User: How can an antibody grip a surface where oily aromatic rings sit among charged side chains and exposed backbone? Covering the rings means displacing water from their polar neighbours too. The target is a cytochrome b5 heme-binding domain-containing protein.

Target sequence: MADPLASPRPHLQSTKSFDPRTPVALEKPKEDPISYEELQKHDGSDPNHPVWVAVKGTIFDVSRNNAYGQGGNYHVFAGKDPSRALAMSSLKPEDCVPDWSDLEDKHKTVLDEWYTFFSKRYNIVGKVSHEAKL

Starting antibody Fv: VH: QVQLQESGPGLVKPSETLSLTCTVSGFSIVIQLIHWVRQAPGKGLEWLGVIIFGLGTGYNTPFTSRLTISVDTSKNQFSLKLSSVTAADTAVYYCARRYLRALDHWGQGTLVTVSS VL: EIVLTQSPDFQSVTPKEKVTITCRASQSVGKSLHWYQQKPDQSPKLLIKHVSTLASGIPSRFSGSGSGTDFTLTINSLEAEDAATYYCQQSSLLTSTFGQGTKLEIK

Here is the predicted structure of the unmutated complex.
Amino acid sequence: MADPLASPRPHLQSTKSFDPRTPVALEKPKEDPISYEELQKHDGSDPNHPVWVAVKGTIFDVSRNNAYGQGGNYHVFAGKDPSRALAMSSLKPEDCVPDWSDLEDKHKTVLDEWYTFFSKRYNIVGKVSHEAKL
Amino acid sequence: QVQLQESGPGLVKPSETLSLTCTVSGFSIVIQLIHWVRQAPGKGLEWLGVIIFGLGTGYNTPFTSRLTISVDTSKNQFSLKLSSVTAADTAVYYCARRYLRALDHWGQGTLVTVSS
Amino acid sequence: EIVLTQSPDFQSVTPKEKVTITCRASQSVGKSLHWYQQKPDQSPKLLIKHVSTLASGIPSRFSGSGSGTDFTLTINSLEAEDAATYYCQQSSLLTSTFGQGTKLEIK
Repeated sequence: MADPLASPRPHLQSTKSFDPRTPVALEKPKEDPISYEELQKHDGSDPNHPVWVAVKGTIFDVSRNNAYGQGGNYHVFAGKDPSRALAMSSLKPEDCVPDWSDLEDKHKTVLDEWYTFFSKRYNIVGKVSHEAKL
Repeated sequence: QVQLQESGPGLVKPSETLSLTCTVSGFSIVIQLIHWVRQAPGKGLEWLGVIIFGLGTGYNTPFTSRLTISVDTSKNQFSLKLSSVTAADTAVYYCARRYLRALDHWGQGTLVTVSS
Repeated sequence: EIVLTQSPDFQSVTPKEKVTITCRASQSVGKSLHWYQQKPDQSPKLLIKHVSTLASGIPSRFSGSGSGTDFTLTINSLEAEDAATYYCQQSSLLTSTFGQGTKLEIK
């Protein structure tokens, strides 16, 4: 009957915020530089490690949502920066890469919405550190 | 091709639960957004809610206590349930896919009449 | 809550005229404003997305403009088949609102 991965949410249109649930308590965002190799270790394969997903180079702890864990429908994003895939609304592994620079503006706007979506739900643990910038 | 098709009971008695399905094809039900919209006879479009499978839902404020939107991946079906219906819930119900912020494909709609 | 207010609610128009419909948002929606056409007994059809981009197959006599809170749909030489109800819509990832609609009839 109910989708076990769907979360109930209040309507987001209201200008009077009658949210019947406690808003997600988020920690202060961290800016720690984290290598892409370290990010990849947080793909859900080690149950003692938090699961991470980066969006636009910002690393989010998505452990609270089993959808990113082993067997989850979004596991393809775990331990990666899938910004291109999010911009394209894609689950293809080959799209789970950070570079969206060649995409049209309409895709970049979709990516910005995903960034906001993640930033309202998940703690920020750091930023991808690299010789090649985002 | 992207296709969406609503189906439902046609007639529902007051105080009961209205249950609809939206069967989709031509796109993945994961990471896509499906919206539900209704239109009472002679009236405008009223947004009901949206689902991103596995990640979240959003509901229009007047419906938050009565509306559930869900999905069955084994059937490629999105479902809408609206509880405690009255005559005011009589409408054509649509499902629509959102792509790049706009509702680019709509089902044909299904009329639900709430009557004794 | 974002409220979209269209003007006019109804307009009786002559073929070949230029027709303008407005949509005002209660707060800024950026370029996240879309227009739909609905003919009698049909589903809505996407007409214009992102303020000014015509959807596939839409005739060039349709155009959109505006930004922020004030938006306009223009039909630059009305055809008989353009008799329909037109809706503006704003959206974000998990929310959406429609304007109340503008009905165009042919005189």

Advisor: It has to balance nonpolar fit against the needs of those polar groups. All structures and binding effects here are computed predictions, not measurements. Numbering is sequential along each chain.

At the start, heavy-chain Ile31, Ile52 and Leu55 and light-chain Leu93 gather around target Trp114, while heavy-chain Arg98 and Arg101 pair with target Glu113. Each design is compared with the parent, meaning the best so far.

User: Does light-chain Leu93→Val improve predicted complementarity at the interface?

Advisor: No, predicted binding is far worse. In CDR-L3, leucine rests against target Glu113, Trp114 and Phe117. With valine, the antibody cannot be placed reliably. The shorter side chain, branched nearer the backbone, probably fails to reach those rings.

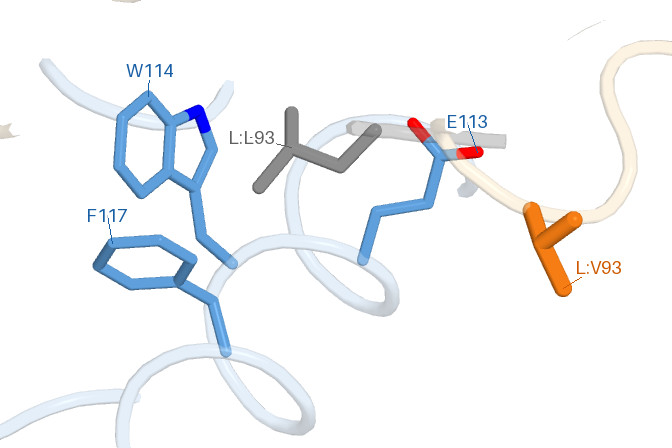
Light-chain Leu93→Val is overlaid on the parent's pose, with the old side chain gray, the new one orange, and target Glu113, Trp114 and Phe117 blue. Each close-up shows one of several predicted models, with close polar atoms joined by dashes; a bond that most other predictions lack is treated as absent in the text.

User: Is heavy-chain Phe53→Met with Leu55→Gly a predicted upgrade or downgrade?

Advisor: A large downgrade, with no dependable pose. In the parent's CDR-H2, Phe53 touches target Asn73 and hydrogen-bonds through its backbone to target Tyr74. Leu55 nestles among target Tyr68, Tyr74, Trp114 and Phe117. Emptying that aromatic pocket is a plausible cause, though neither change is tested alone.

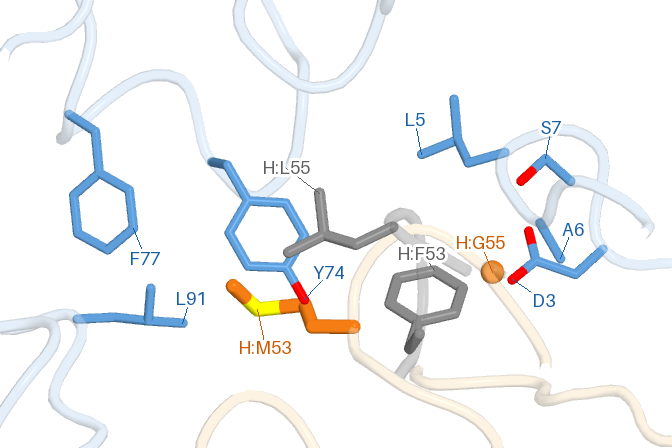
Heavy-chain Phe53→Met and Leu55→Gly are overlaid on the parent's pose near target Tyr74, Phe77 and Leu91.

User: Would heavy-chain Tyr59→His with light-chain Gln90→His be expected to mature affinity?

Advisor: No, predicted affinity stays about flat. Neither original residue steadily contacts the target. The CDR-H2 histidine only grazes target Asp19 and Arg21, and the CDR-L3 histidine finds no lasting partner. The pose shifts and heavy-chain Thr57 hydrogen-bonds to target Ser17, without net benefit.

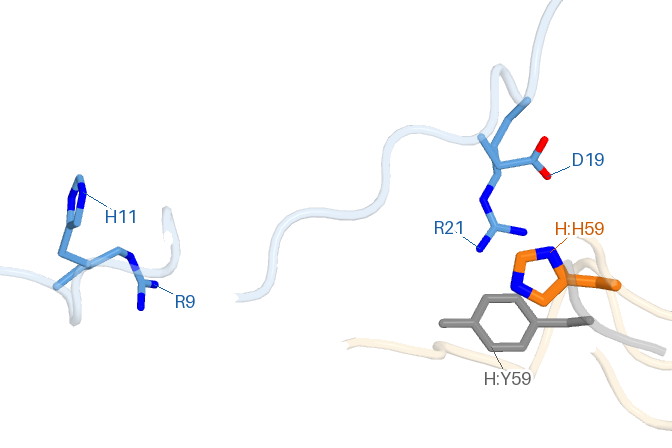
Heavy-chain Tyr59→His appears near target Asp19 and Arg21.

User: Do heavy-chain Val30→Ile and light-chain Ser92→Lys improve the modelled fit?

Advisor: No, predicted binding worsens. Val30 in CDR-H1 lies against target Asn73, Tyr74 and Leu91, whereas isoleucine meets target Ser89 in a shifted pose. Light-chain position 92 only brushes target Glu113 either way.

Heavy-chain Ile29 and Ile31 gain backbone-to-backbone hydrogen bonds with target Leu91 and Ser89, respectively. However, Ile31 loses its bond to target Tyr74, and light-chain Leu93 leaves target Trp114 and Phe117. Those losses may outweigh the gains.

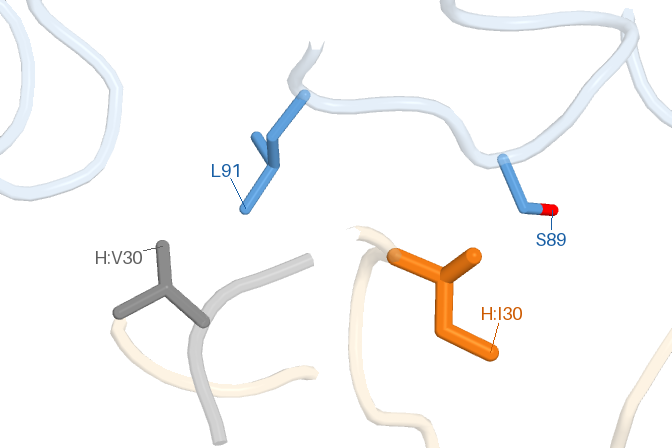
Heavy-chain Val30→Ile appears near target Ser89 and Leu91, with the parent overlaid on the new pose.

User: For predicted binding, is heavy-chain Val30→Asn with Ile31→Val a step up or down?

Advisor: A long step down, and no convincing pose emerges. In the parent, Ile31 reaches target Tyr74, Phe77, Ser89, Leu91 and Trp114. Shortening it while making its neighbour polar probably weakens the nonpolar grip of CDR-H1, but each change's share is unknown.

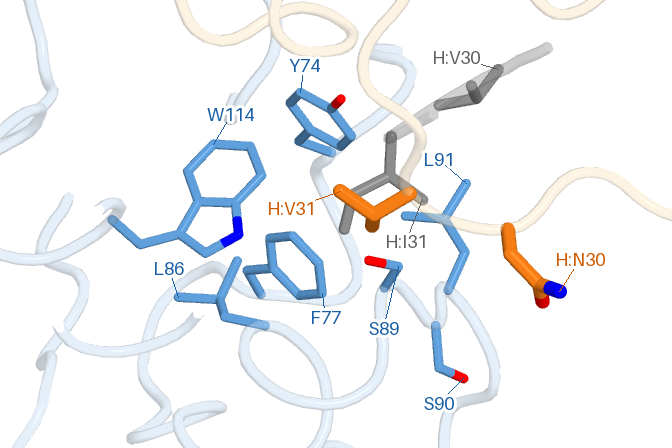
Heavy-chain Val30→Asn and Ile31→Val are shown with target Tyr74, Phe77, Leu91 and Trp114.

User: Is light-chain Thr97→Glu predicted to be affinity-maturing?

Advisor: No, computed affinity is essentially unchanged. Although the pose moves, neither residue at this CDR-L3 position keeps contact with the target, so the added charge appears to have nothing to pair with.

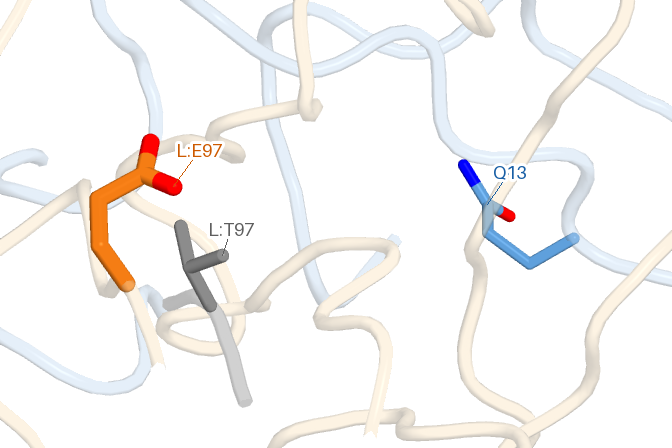
Light-chain Thr97→Glu is shown with target Gln13.

User: Does heavy-chain Phe53→Val with light-chain Leu94→Gly improve predicted complementarity?

Advisor: No, modelled binding is about the same, and the start remains the parent. Valine keeps the backbone bond to target Tyr74 but gives up target Asn73. Glycine loses leucine's contact with target Phe117 and merely skims target Phe18.

As the pose shifts, heavy-chain Val30 leaves its partners, CDR-H1 bonds to the backbone of target Ser89 and Leu91, and heavy-chain Ile29 meets target Lys92. Gains and losses may cancel.

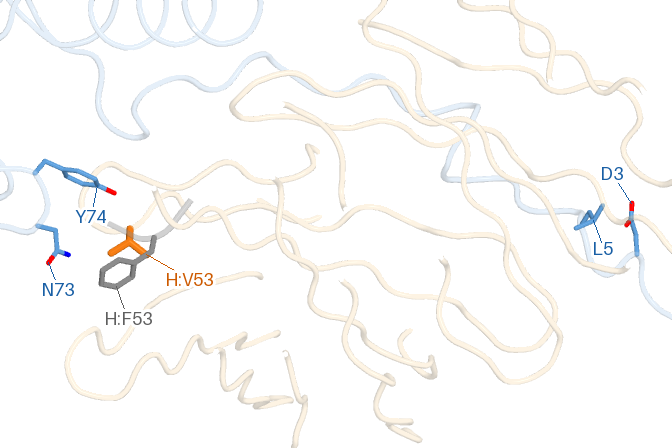
Heavy-chain Phe53→Val appears beside target Asn73 and Tyr74.

User: Is heavy-chain Phe53→Pro an upgrade or a downgrade in the predictions?

Advisor: An upgrade, and it becomes the parent. Proline also drops the contact with target Asn73 and retains the backbone bond to target Tyr74, so contacts do not explain the gain. Its ring restricts backbone rotation and may hold CDR-H2 in a suitable shape.

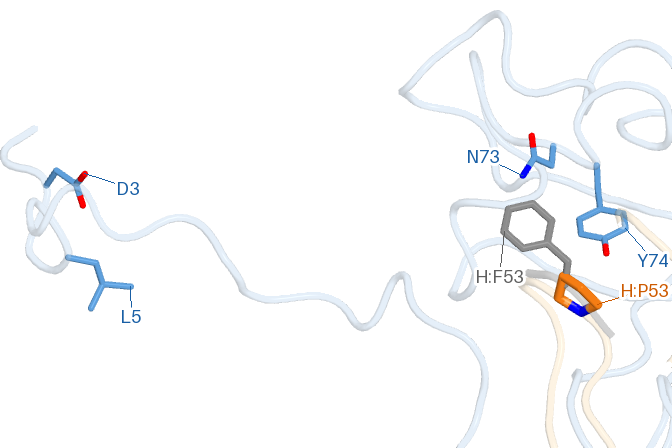
Heavy-chain Phe53→Pro appears beside target Asn73 and Tyr74.

User: Would heavy-chain Leu55→Tyr with Tyr59→Glu be expected to mature affinity?

Advisor: No, predicted affinity erodes sharply. Tyr55 keeps leucine's aromatic partners, adds target Phe118 and hydrogen-bonds to target Tyr68. Glu59 trades packing against target Pro20 and Arg21 for a salt bridge to that arginine. The pose shifts, again exchanging the contacts of heavy-chain Val30 for CDR-H1 backbone bonds.

These contacts do not account for the loss. Tyrosine may crowd the pocket, or burying polar groups may cost more than their new bonds repay.

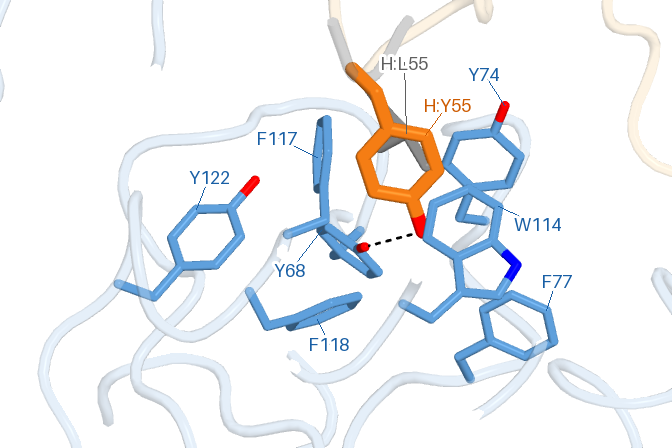
Heavy-chain Leu55→Tyr is shown among target Tyr68, Tyr74, Trp114, Phe117 and Phe118.

User: Does heavy-chain Gly58→Ile improve the modelled interface?

Advisor: No, predicted binding is much worse, with no trustworthy pose. This glycine has no steady target contact, so the cause may be indirect: CDR-H2 could need its small size or its backbone freedom, both of which isoleucine lacks.

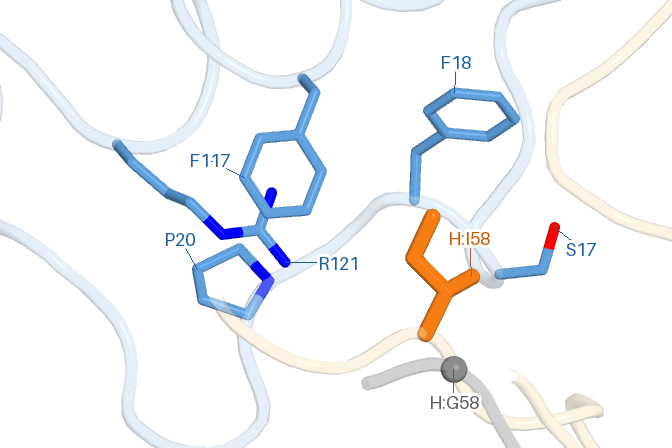
Heavy-chain Gly58→Ile is shown with target Phe18, Pro20 and Phe117.

User: For predicted binding, is heavy-chain Ile29→Gly an upgrade or a downgrade?

Advisor: A large upgrade, carried forward alongside heavy-chain Pro53. Isoleucine has no stable contact in the parent, whereas glycine forms a backbone-to-backbone hydrogen bond with target Leu91. In the shifted pose, heavy-chain Ile31 bonds likewise with target Ser89, and heavy-chain Val30 releases target Asn73, Tyr74 and Leu91.

Earlier designs make these same bonds with isoleucine and do not improve. Glycine may let the loop form them with less strain.

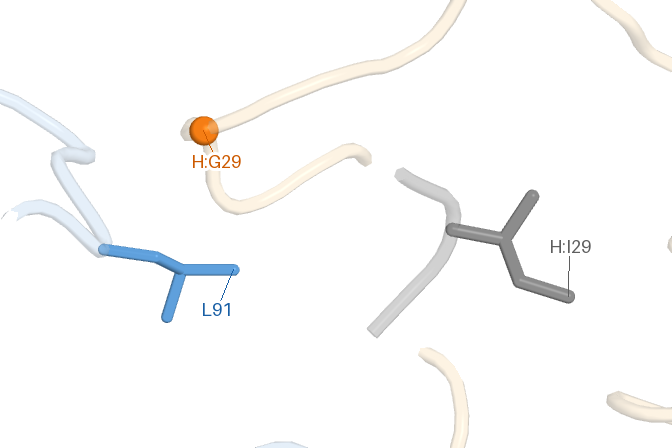
Heavy-chain Ile29→Gly appears near target Leu91, with the parent overlaid on the new pose.

User: Would heavy-chain Gly56→Glu count as affinity-maturing in the predictions?

Advisor: Yes, predicted affinity rises, and the change is kept. Glycine hardly reaches target Phe18 and Phe117. Glutamate extends from CDR-H2 to form a salt bridge with target Arg121 and a hydrogen bond to the backbone of target Arg21, lying against both arginines and Phe117. Its negative charge seems well suited to this positive rim.

The pose also adjusts, bringing light-chain Leu93 and Leu94 onto target Phe18, and light-chain Thr95 onto target Ser17.

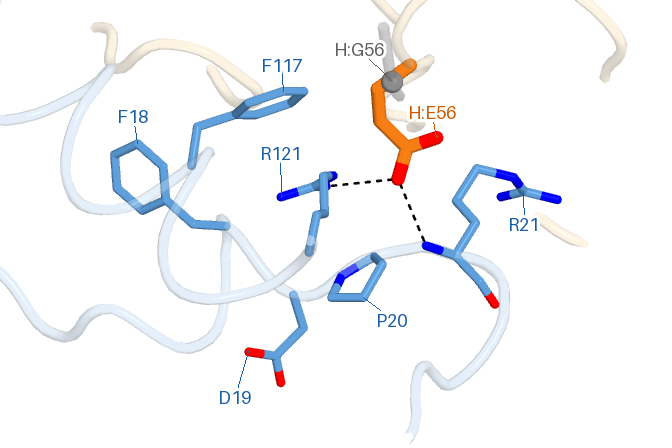
Heavy-chain Gly56→Glu is shown with target Phe18, Arg21, Phe117 and Arg121.

User: Does heavy-chain Phe27→Tyr improve predicted complementarity?

Advisor: No, computed binding barely changes, and the parent stays. Neither ring at this CDR-H1 position holds a contact with the target, so the extra hydroxyl apparently adds nothing to the interface.

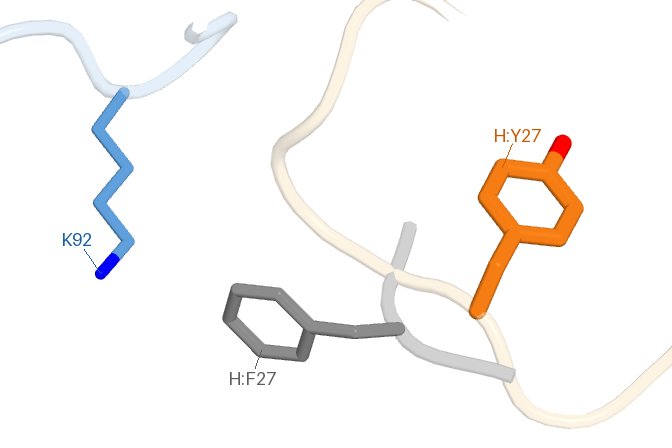
Heavy-chain Phe27→Tyr is shown with target Lys92.

User: Is heavy-chain Leu100→Gln with light-chain Leu94→Gly a predicted upgrade or downgrade?

Advisor: A steep downgrade. In CDR-H3, glutamine keeps leucine's contact with target His107 and adds hydrogen bonds to target Ser89 and the backbone of target Ala87 and Met88. Glycine gives up close packing against target Phe18 and Phe117. The pose shifts, with heavy-chain Val50, Ile52 and Glu56 meeting Phe18, and Glu56 no longer lying against target Arg21.

The new bonds may not repay the lost nonpolar surface. Light-chain Leu94→Gly is tolerated in an earlier pairing, but that leucine now covers more of the target, so either change could be responsible.

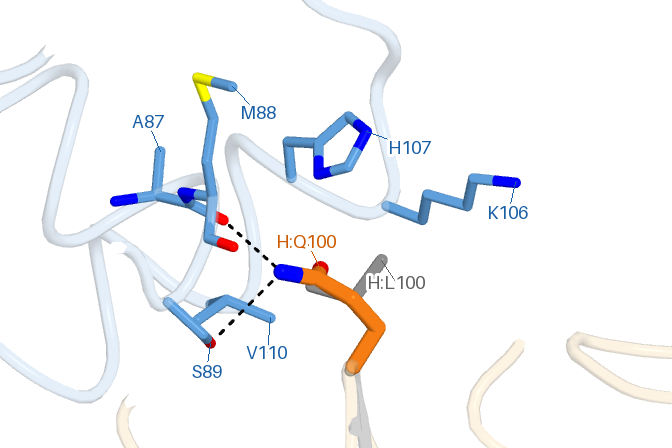
Heavy-chain Leu100→Gln appears near target Ala87, Met88, Ser89 and His107.

User: Would heavy-chain Arg98→Asp with light-chain Ser91→Gly be expected to mature affinity?

Advisor: Yes, predicted affinity improves, and both changes enter the parent. The arginine's salt bridge to target Glu113 disappears, and aspartate has no steady target partner. Light-chain position 91 only grazes Glu113 before and after. Heavy-chain Leu100 gains target Val110, while heavy-chain Ile31 loses packing against target Tyr74.

The contacts offer no clear explanation. Smaller side chains may let CDR-H3 and CDR-L3 settle better, but neither change can be credited alone.

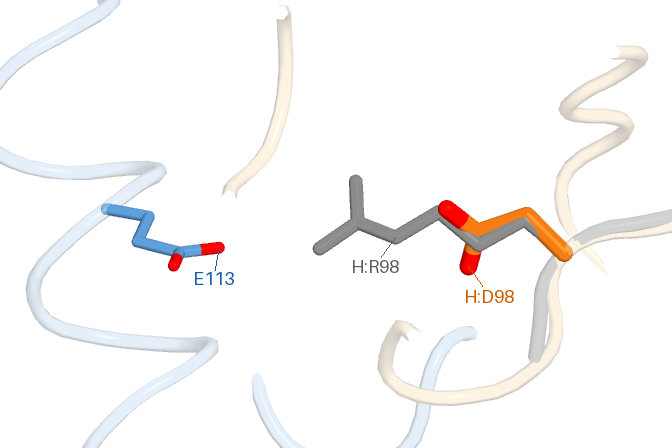
Heavy-chain Arg98→Asp is shown with target Glu113.

User: Do heavy-chain Leu33→Phe and Asp98→Glu improve the modelled fit?

Advisor: No, predicted binding is about level, so neither is kept. In CDR-H1, leucine just brushes target Ser89, whereas phenylalanine reaches target Trp114. Neither acid at position 98 steadily engages the target. Heavy-chain Ile31 regains target Tyr74 and heavy-chain Tyr99 bonds to the backbone of target Met88, but heavy-chain Leu100 loses target Lys106. The exchanges seem to balance.

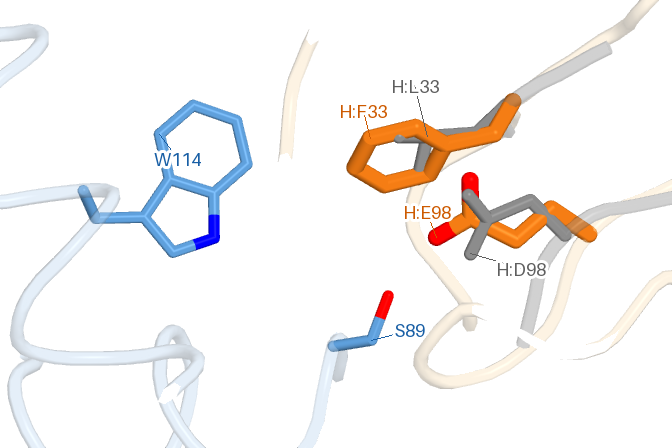
Heavy-chain Leu33→Phe and Asp98→Glu are shown with target Ser89 and Trp114.

User: Which design ranks best overall?

Advisor: The one combining heavy-chain Ile29→Gly, Phe53→Pro, Gly56→Glu and Arg98→Asp with light-chain Ser91→Gly. Its interface is modelled with confidence, and its predicted binding is far better than the start's.

Its sequence: VH: QVQLQESGPGLVKPSETLSLTCTVSGFSGVIQLIHWVRQAPGKGLEWLGVIIPGLETGYNTPFTSRLTISVDTSKNQFSLKLSSVTAADTAVYYCARDYLRALDHWGQGTLVTVSS VL: EIVLTQSPDFQSVTPKEKVTITCRASQSVGKSLHWYQQKPDQSPKLLIKHVSTLASGIPSRFSGSGSGTDFTLTINSLEAEDAATYYCQQGSLLTSTFGQGTKLEIK

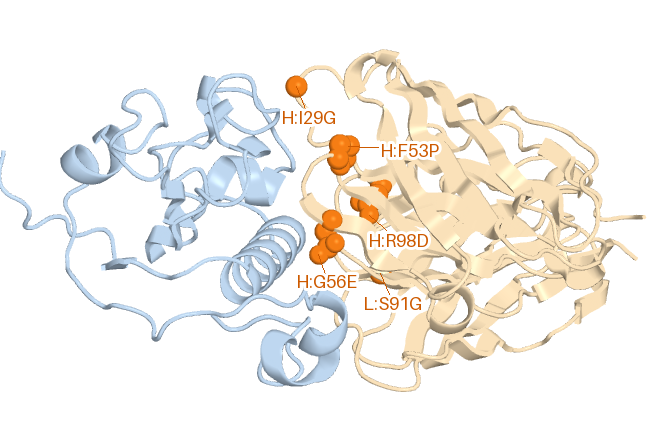
The whole complex shows the target in pale blue and the antibody in pale orange, with side chains that differ from the start as orange spheres.

User: What does this target want from a binder?

Advisor: The predictions favor aliphatic side chains on the aromatic patch around target Trp114 and Phe117: heavy-chain Ile31, Ile52 and Leu55, and light-chain Leu93 and Leu94. Heavy-chain Leu100 extends that cover toward target Val110. At the rim, they favor matched charges, with heavy-chain Glu56 facing target Arg121. Heavy-chain Arg101 and light-chain Lys31 also pair with target Glu113 and Asp105, though neither is varied.

Loop shape appears to matter too. The favored heavy chain has Gly29 against the target's backbone, Pro53 in CDR-H2 and Gly58 left intact. Heavy-chain Asp98 and light-chain Gly91 are supported only as a pair.

The predictions disfavor shortening light-chain Leu93 or putting a bulky residue at heavy-chain position 58. Paired changes also caution against shrinking heavy-chain Ile31, resizing heavy-chain Leu55 or making heavy-chain Leu100 polar, even where new hydrogen bonds result.